Designing a small helical binder for GlpE

A site that mixes exposed hydrophobic side chains with charged groups poses a double problem: a binder must cover the greasy parts while compensating any polar group that it shields from water. The bacterial thiosulfate sulfurtransferase GlpE presented such a site to a 64-residue minibinder made of two helices and a trailing loop.

Target sequence: MSDSAVAIESISPTDAWAIMQSEPGVTLIDVRSDMEFLMIGHPRGAVNVPWIDAPDWVVNVNFVANVRKALLGRVSAKGRRSSPVFLICRSGNRSLDAAEALASDGLSDISVIEGGFEGPLDDAHHRNTVAGWRFEDLPWEQC

Starting binder sequence: SDNLSPAERRAEMERENAKLLAAMRAIVRSPGGGAELRRRLRSLSERATAFYDRRFPDGDGPQQ

Here is the predicted structure of the unmutated complex.
Amino acid sequence: MSDSAVAIESISPTDAWAIMQSEPGVTLIDVRSDMEFLMIGHPRGAVNVPWIDAPDWVVNVNFVANVRKALLGRVSAKGRRSSPVFLICRSGNRSLDAAEALASDGLSDISVIEGGFEGPLDDAHHRNTVAGWRFEDLPWEQC
Amino acid sequence: SDNLSPAERRAEMERENAKLLAAMRAIVRSPGGGAELRRRLRSLSERATAFYDRRFPDGDGPQQ
């Protein structure tokens, strides 16, 4: 669609968490690889649907279908309304690409989480010191 | 080491992911819990972060 850019919004981790607490229909999808999700950690309540995964580290051709399957399983008891979808990756790049793929397939109400889970590297080559879910001290888990 | 072929890069990813998973299993199976468990899991998170930073410094896979 020529207007797909309007379907993708940006939201801070703190605002996203607050909305998730007040809106039971919101689904947070972590598009990082499953090992990043397990080992580095992930936002509490997130569902992992990898955009790019190990070992080949290429885009998953089934990504859109996998997201739609995940959404169906979460909102079927609540009805047919389009559910808001929040996307998070490591630092913001994968979630933008993933959001564009979903919007191109007709999904609306998509927001990407600013800064991702770990944010960018700082001057000392550390993460979680500039931006992101962990920098904003939001609940996260491993395993 | 930085100029791995695609097959070599796949193998490195598989080996390192297997090591990280084994480390997580060892931590979870250990006696003790609470603060010690959280500390060891946090250390594992930092180790995993370092590996992915070395292989993918911008963290994100294929470029446009």

All structures and binding effects described here were calculated, and only experiments could confirm them.

At the outset, the binder's first helix lay against target Met35, Met39 and Trp57. Its second helix ran past target Ile40 toward Arg90 and Arg127, and its tail reached target Ser91, Asn93 and Arg94. Each step modified the working design, meaning the best one so far.

The first step put valine in place of Leu41 in the second helix and isoleucine in place of Gly61 in the tail. Binding was predicted to weaken greatly, and no reliable complex emerged. The backbone of Leu41 had hydrogen-bonded to target Gln142, while Gly61 had only grazed target Ile52 and Trp57. These contacts did not explain the loss, and neither edit was kept.

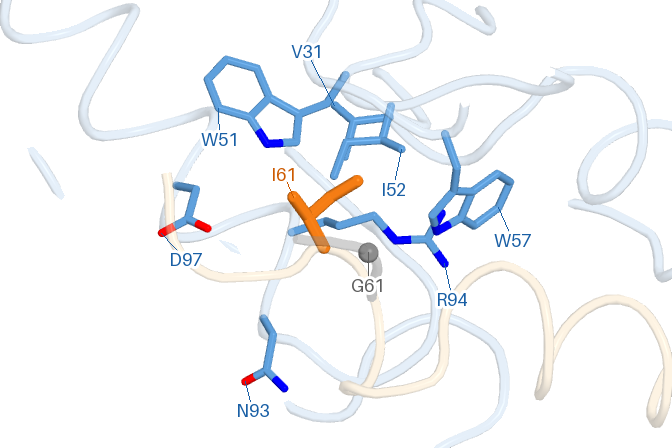
Isoleucine (new, orange) in place of Gly61 (old, gray), overlaid on the earlier pose near target Ile52, Trp57 and Arg94 (blue). Only one of the repeated predictions is pictured each time, with dashes for its possible hydrogen bonds; the text follows the consensus of the predictions, so the two can differ.

With glutamine in place of Ser45 and phenylalanine in place of Tyr52, both in the second helix, the modelled interface improved. Gln45 preserved serine's hydrogen bond to the backbone of target Ile40 but gave up the one to Arg134. Phe52 still lay against target Glu36 and Trp57 and now met Met35, as did binder Leu20 and Phe51. A ring without a hydroxyl may have settled more easily into this hydrophobic patch, although the edits were not separated. Both entered the working design.

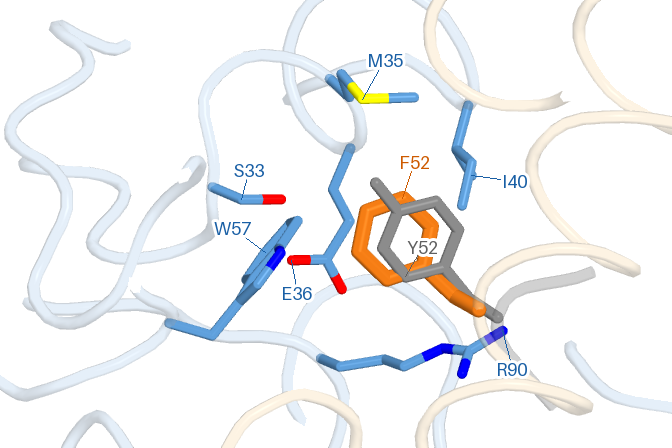
Phenylalanine in place of Tyr52, among target Met35, Glu36 and Trp57.

Glutamine in place of Asn17 in the first helix, with leucine in place of Pro62 in the tail, was predicted to strengthen binding. The longer amide stayed on target Met35 and reached Trp57 with a hydrogen bond. Leu62 retained proline's packing against target Ile52 and Arg94, though not its Trp57 contact or backbone hydrogen bond to Arg94. Nearby, binder Asp60 gained a salt bridge to target Arg94. The pair was carried forward.

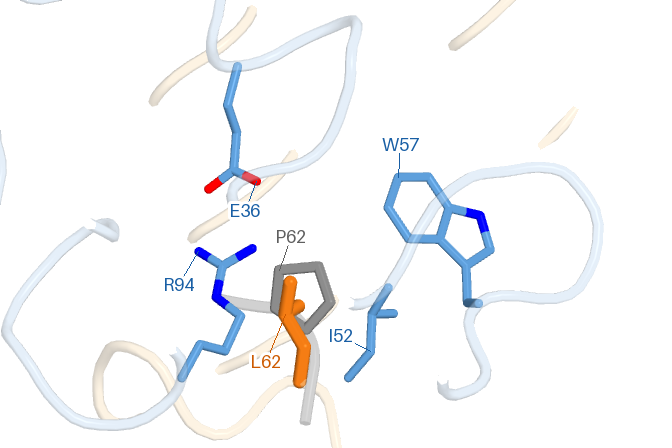
Leucine in place of Pro62, beside target Ile52, Trp57 and Arg94.

Next came asparagine in place of Val28 in the first helix and lysine in place of Leu62, a variant less likely to bind, by the model. Asn28 merely brushed target Cys143, and Lys62 left target Ile52 and Arg94 for a marginal contact with Asn93. A positive side chain was plausibly a poor neighbour for that arginine. The edits were dropped.

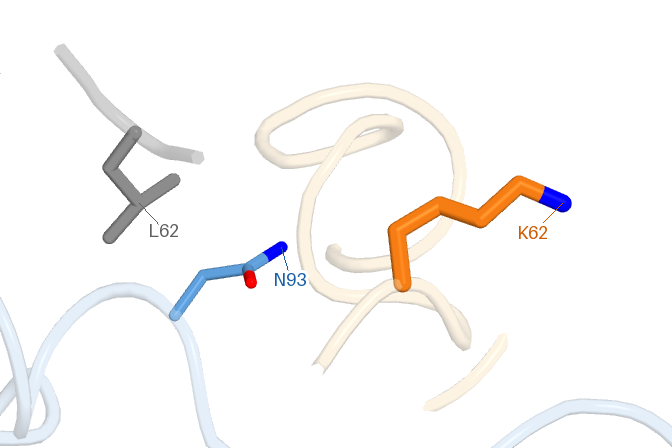
Lysine in place of Leu62 near target Asn93, with the old binder overlaid on the new pose.

Histidine in place of Leu41 and methionine in place of Ala48, both in the second helix, made the modelled interface deteriorate sharply, leaving no dependable binding geometry. Leu41 had rested on target Gln142, and Ala48 on target Met39 and Ile40. Methionine may have been too large for a space that suited a methyl group, but histidine could also have contributed. Neither was retained.

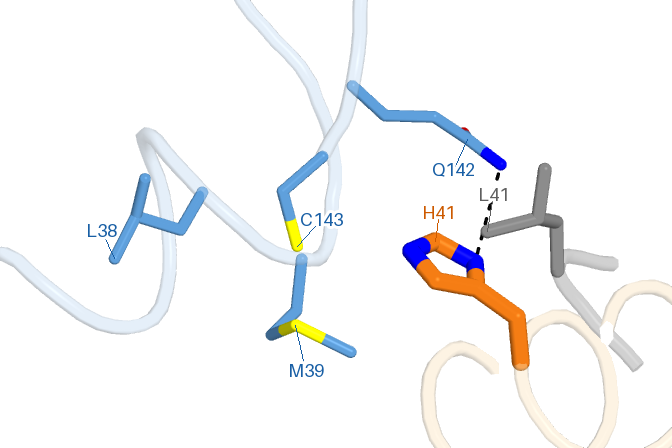
Histidine in place of Leu41, near target Leu38, Met39, Gln142 and Cys143.

Glutamate in place of Leu21 in the first helix, with proline in place of Leu62, left predicted binding about the same. Glu21 largely withdrew from target Met39. Pro62 recovered its contact with target Trp57 and its backbone bond to Arg94, while binder Gln17 lost its hold on that tryptophan. Gains and losses may have cancelled, and the working design stood.

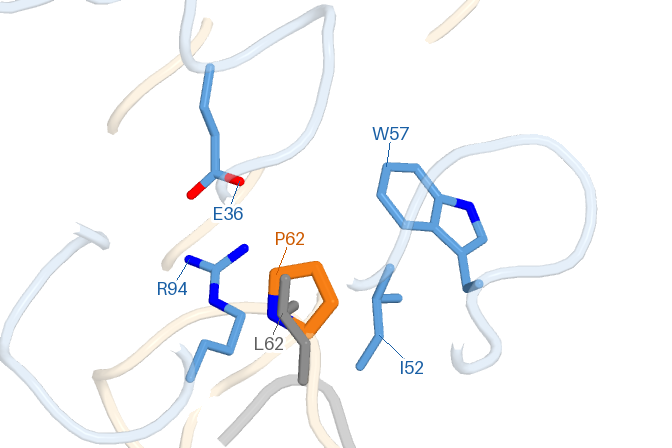
Proline in place of Leu62, beside target Ile52, Trp57 and Arg94.

A variant with valine in place of Leu21 and glycine in place of Asp53 was far less likely to bind, by the model, and could not be placed with confidence. Leu21 had covered target Met39, and Asp53, in the second helix, had formed salt bridges to target Arg90 and Arg127. Glycine offers no charge and tends to loosen helices, making it the likelier cause. Both edits were discarded.

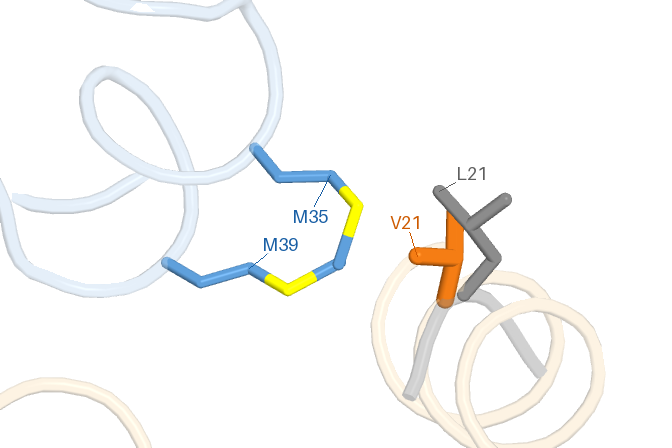
Valine in place of Leu21, overlaid on the earlier pose near target Met35 and Met39.

Glutamine in place of Met13 in the first helix and glutamate in place of Thr49 in the second made little difference to predicted binding. Position 13 lost its packing on target Trp57, as did binder Gln17. Glu49 leaned on target Ile40 more fully than threonine had, but brought its negative charge close to target Glu118, perhaps offsetting any benefit. The pair was not adopted.

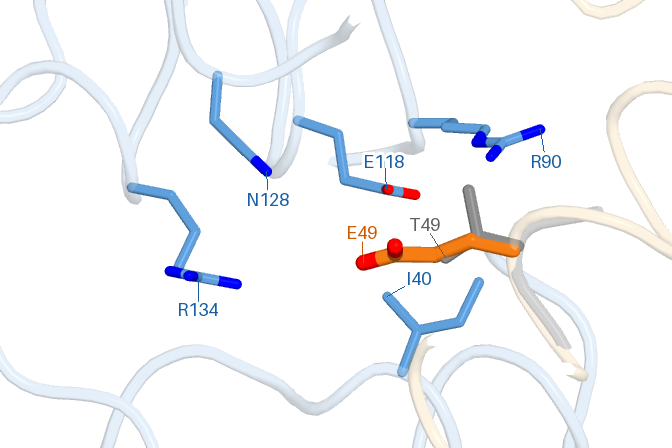
Glutamate in place of Thr49, near target Ile40, Arg90 and Glu118.

With lysine in place of Leu41 and aspartate in place of Gly59 in the tail, the design was about as likely to bind, by the model. Lysine preserved leucine's contacts with target Gln142. Where glycine had made only glancing contact, Asp59 formed a salt bridge to target Arg90 and hydrogen bonds to Ser91 and Asn93. However, binder Asp60 lost contacts with target Arg90 and Ser91, suggesting that the adjacent acids competed for one site. The working design was unchanged.

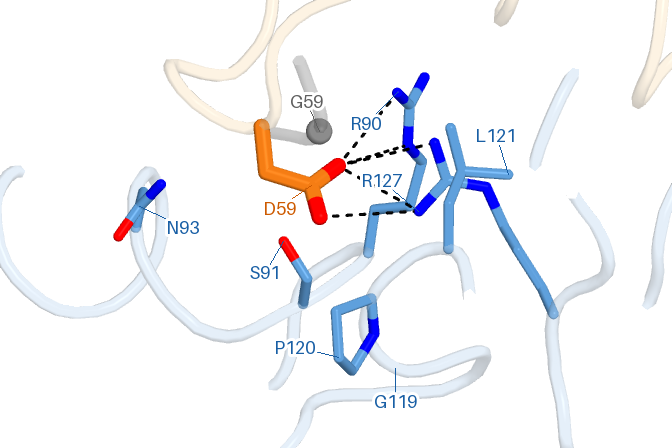
Aspartate in place of Gly59, near target Arg90, Ser91 and Asn93.

Isoleucine in place of both Met24 in the first helix and Phe51 in the second was predicted to weaken binding severely. Met24 had lain across target Leu38 and Met39, and Phe51 against target Met35. A short, branched side chain may have lacked the reach of either, though there was no trustworthy complex to inspect. The edits were set aside.

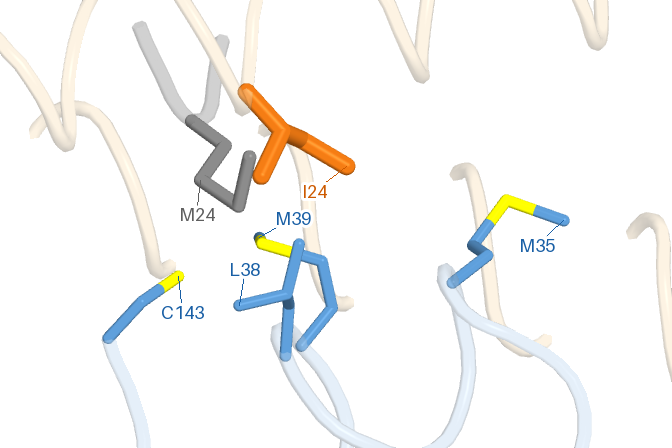
Isoleucine in place of Met24, near target Leu38, Met39 and Cys143.

The next step placed isoleucine in place of Leu44 and tyrosine in place of Phe52 along the second helix, and the modelled interface deteriorated markedly. Ile44 still touched target Met39, and Tyr52 kept the ring's packing while adding a hydrogen bond to target Ser33. Elsewhere, hydrogen bonds from binder Gln17 to target Trp57 and from binder Asp60 to target Ser91 disappeared. These modest shifts did not readily explain so large a decline. Leu44 and Phe52 stayed.

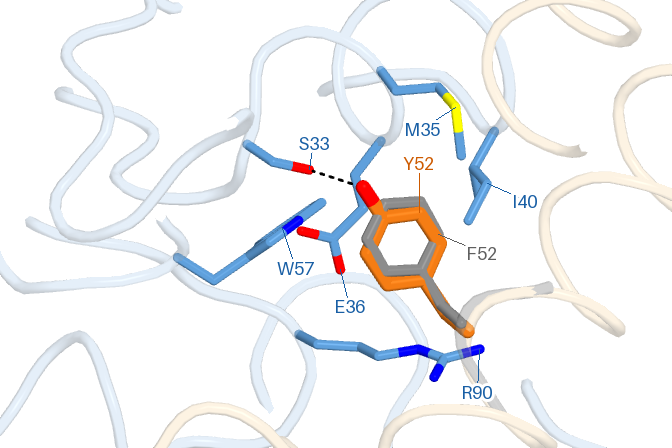
Tyrosine in place of Phe52, among target Ser33, Met35, Glu36 and Trp57.

Tyrosine in place of Phe51, with valine in place of Asp53, made binding much less likely, by the model, and gave no credible arrangement of the chains. Valine could not pair with target Arg90 and Arg127 as aspartate had, while tyrosine added a hydroxyl to the ring that had touched target Met35. Either could have mattered, and both were rejected.

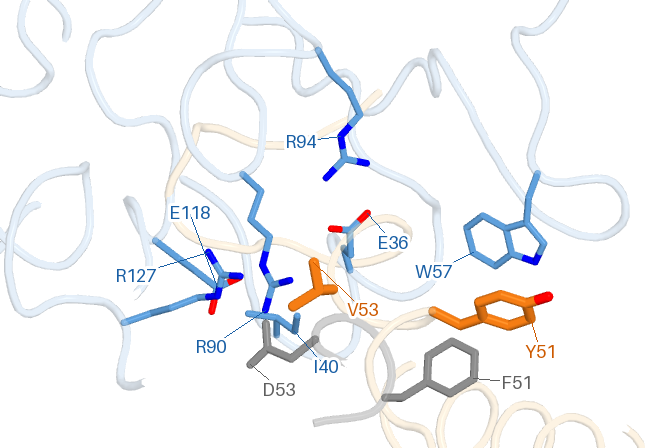
Valine in place of Asp53 and tyrosine in place of Phe51, overlaid on the earlier pose near target Trp57, Arg90 and Arg127.

Tyrosine in place of Leu21 and glycine in place of Asp58 in the tail were predicted to strengthen binding. Where leucine had packed against target Met39, Tyr21 covered both Met35 and Met39 and hydrogen-bonded to target Asp34. A ring with a polar tip appeared well suited to this edge of the hydrophobic patch. Binder Arg10 also regained a salt bridge to target Asp56. Position 58 made no lasting contact before or after, but glycine might have helped the tail indirectly. Both edits joined the working design.

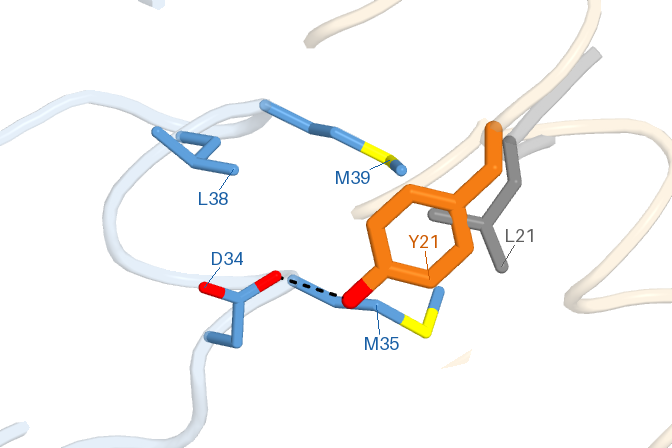
Tyrosine in place of Leu21, beside target Asp34, Met35 and Met39.

With valine in place of Gln45 and glutamate in place of Asp60, the modelled interface deteriorated drastically, and the binder's position became uncertain. Asp60 had nestled in the target segment from Cys89 to Arg94, hydrogen-bonding along its backbone and pairing with Arg94. Glutamate kept the charge but may have been too long, while valine could not supply glutamine's hydrogen bond to target Ile40. Neither edit survived.

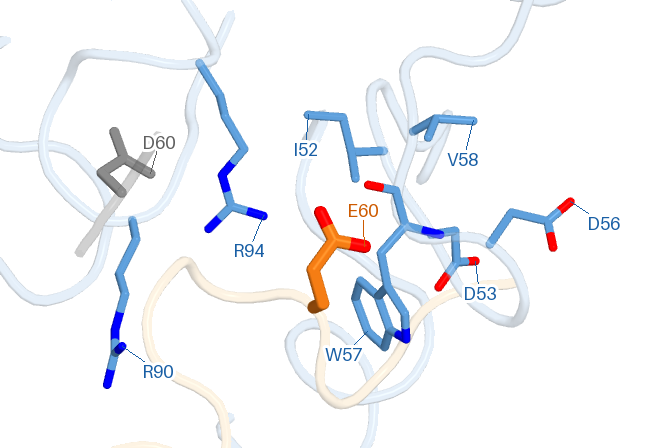
Glutamate in place of Asp60, overlaid on the earlier pose with target Ile52, Trp57, Arg90 and Arg94.

Histidine in place of Phe52 and valine in place of Asp60 were predicted to weaken binding greatly, with no convincing complex. Valine removed the carboxylate held by the target backbone around Ser91, and histidine made the ring that had faced target Met35 and Trp57 smaller and more polar. Both were plausible causes, and the working design was left alone.

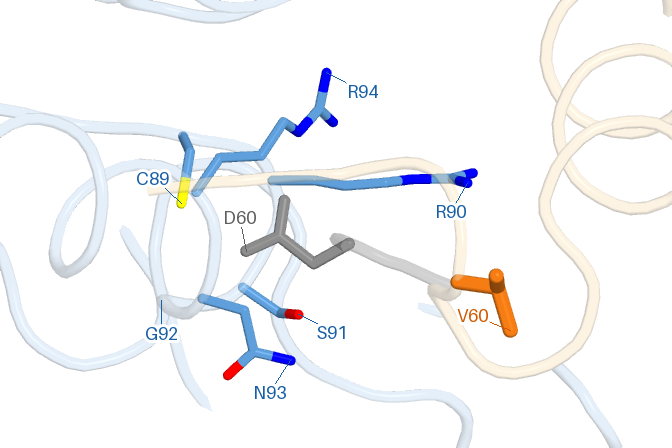
Valine in place of Asp60, overlaid on the earlier pose beside target Cys89 through Arg94.

Glutamine in place of Glu14 in the first helix, with valine in place of Asp53, left the binder far less likely to bind, by the model, and without a reliable placement. Glu14 had only skimmed target Pro55, so the loss of the salt bridges to target Arg90 and Arg127 was the more probable reason, consistent with the other removals of Asp53. The pair was discarded.

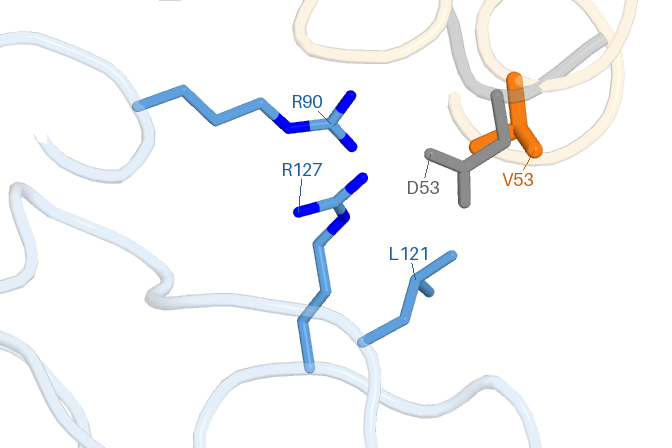
Valine in place of Asp53, overlaid on the earlier pose near target Arg90, Leu121 and Arg127.

Methionine in place of Gln17 and lysine in place of Leu41 left predicted binding essentially level. Met17 remained on target Met35 and exchanged the hydrogen bond to Trp57 for packing, apparently a fair trade. Lys41 again held target Gln142, although binder Met24 slipped off target Cys143. These edits were not taken up.

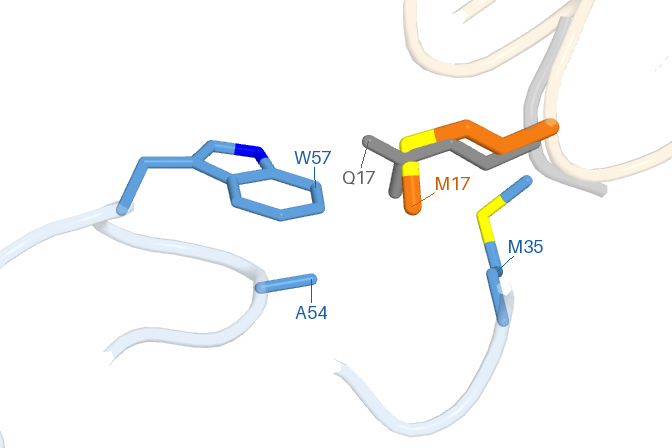
Methionine in place of Gln17, near target Met35, Ala54 and Trp57.

The best design overall therefore carried Gln17, Tyr21, Gln45, Phe52, Gly58 and Leu62. By the model, it was far more likely to bind than the starting design, and its interface was predicted with confidence.

Final binder sequence: SDNLSPAERRAEMEREQAKLYAAMRAIVRSPGGGAELRRRLRSLQERATAFFDRRFPGGDGLQQ

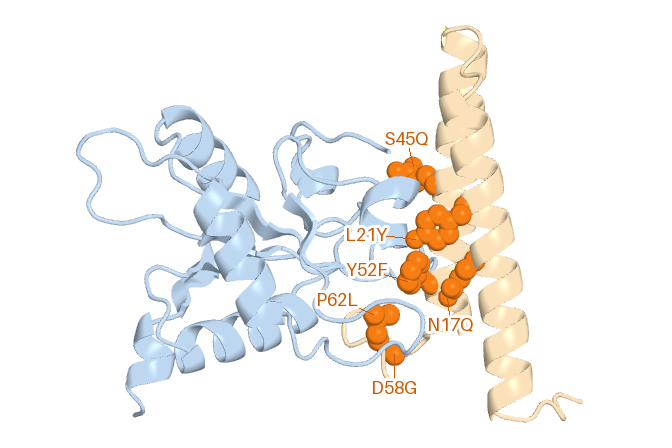
The final complex, with the target in pale blue, the binder in pale orange and side chains that differ from the start as orange spheres.

The predictions favored broad hydrophobic cover over target Met35, Met39 and Trp57, supplied by binder Leu20, Tyr21, Met24, Leu44, Phe51, Phe52 and a small Ala48. Around it, they favored side chains that could both pack and hydrogen-bond: Tyr21 toward target Asp34, Gln45 toward the backbone of target Ile40, and Gln17 toward target Trp57, where methionine also served. Binder Asp53 and Asp60 appeared to be the polar anchors, the first pairing with target Arg90 and Arg127 and the second fitting the target backbone from Arg90 to Arg94. Binder position 41 accepted leucine or lysine, and position 62 leucine or proline.

The predictions disfavored variants that removed either aspartate, lengthened Asp60, enlarged Ala48, or put a more polar ring at 52, lysine at 62, or valine or isoleucine at packing positions in the helices. Extra acids at 49 and 59 brought no net gain. Because the edits came in pairs, each of these single-position preferences remained an inference.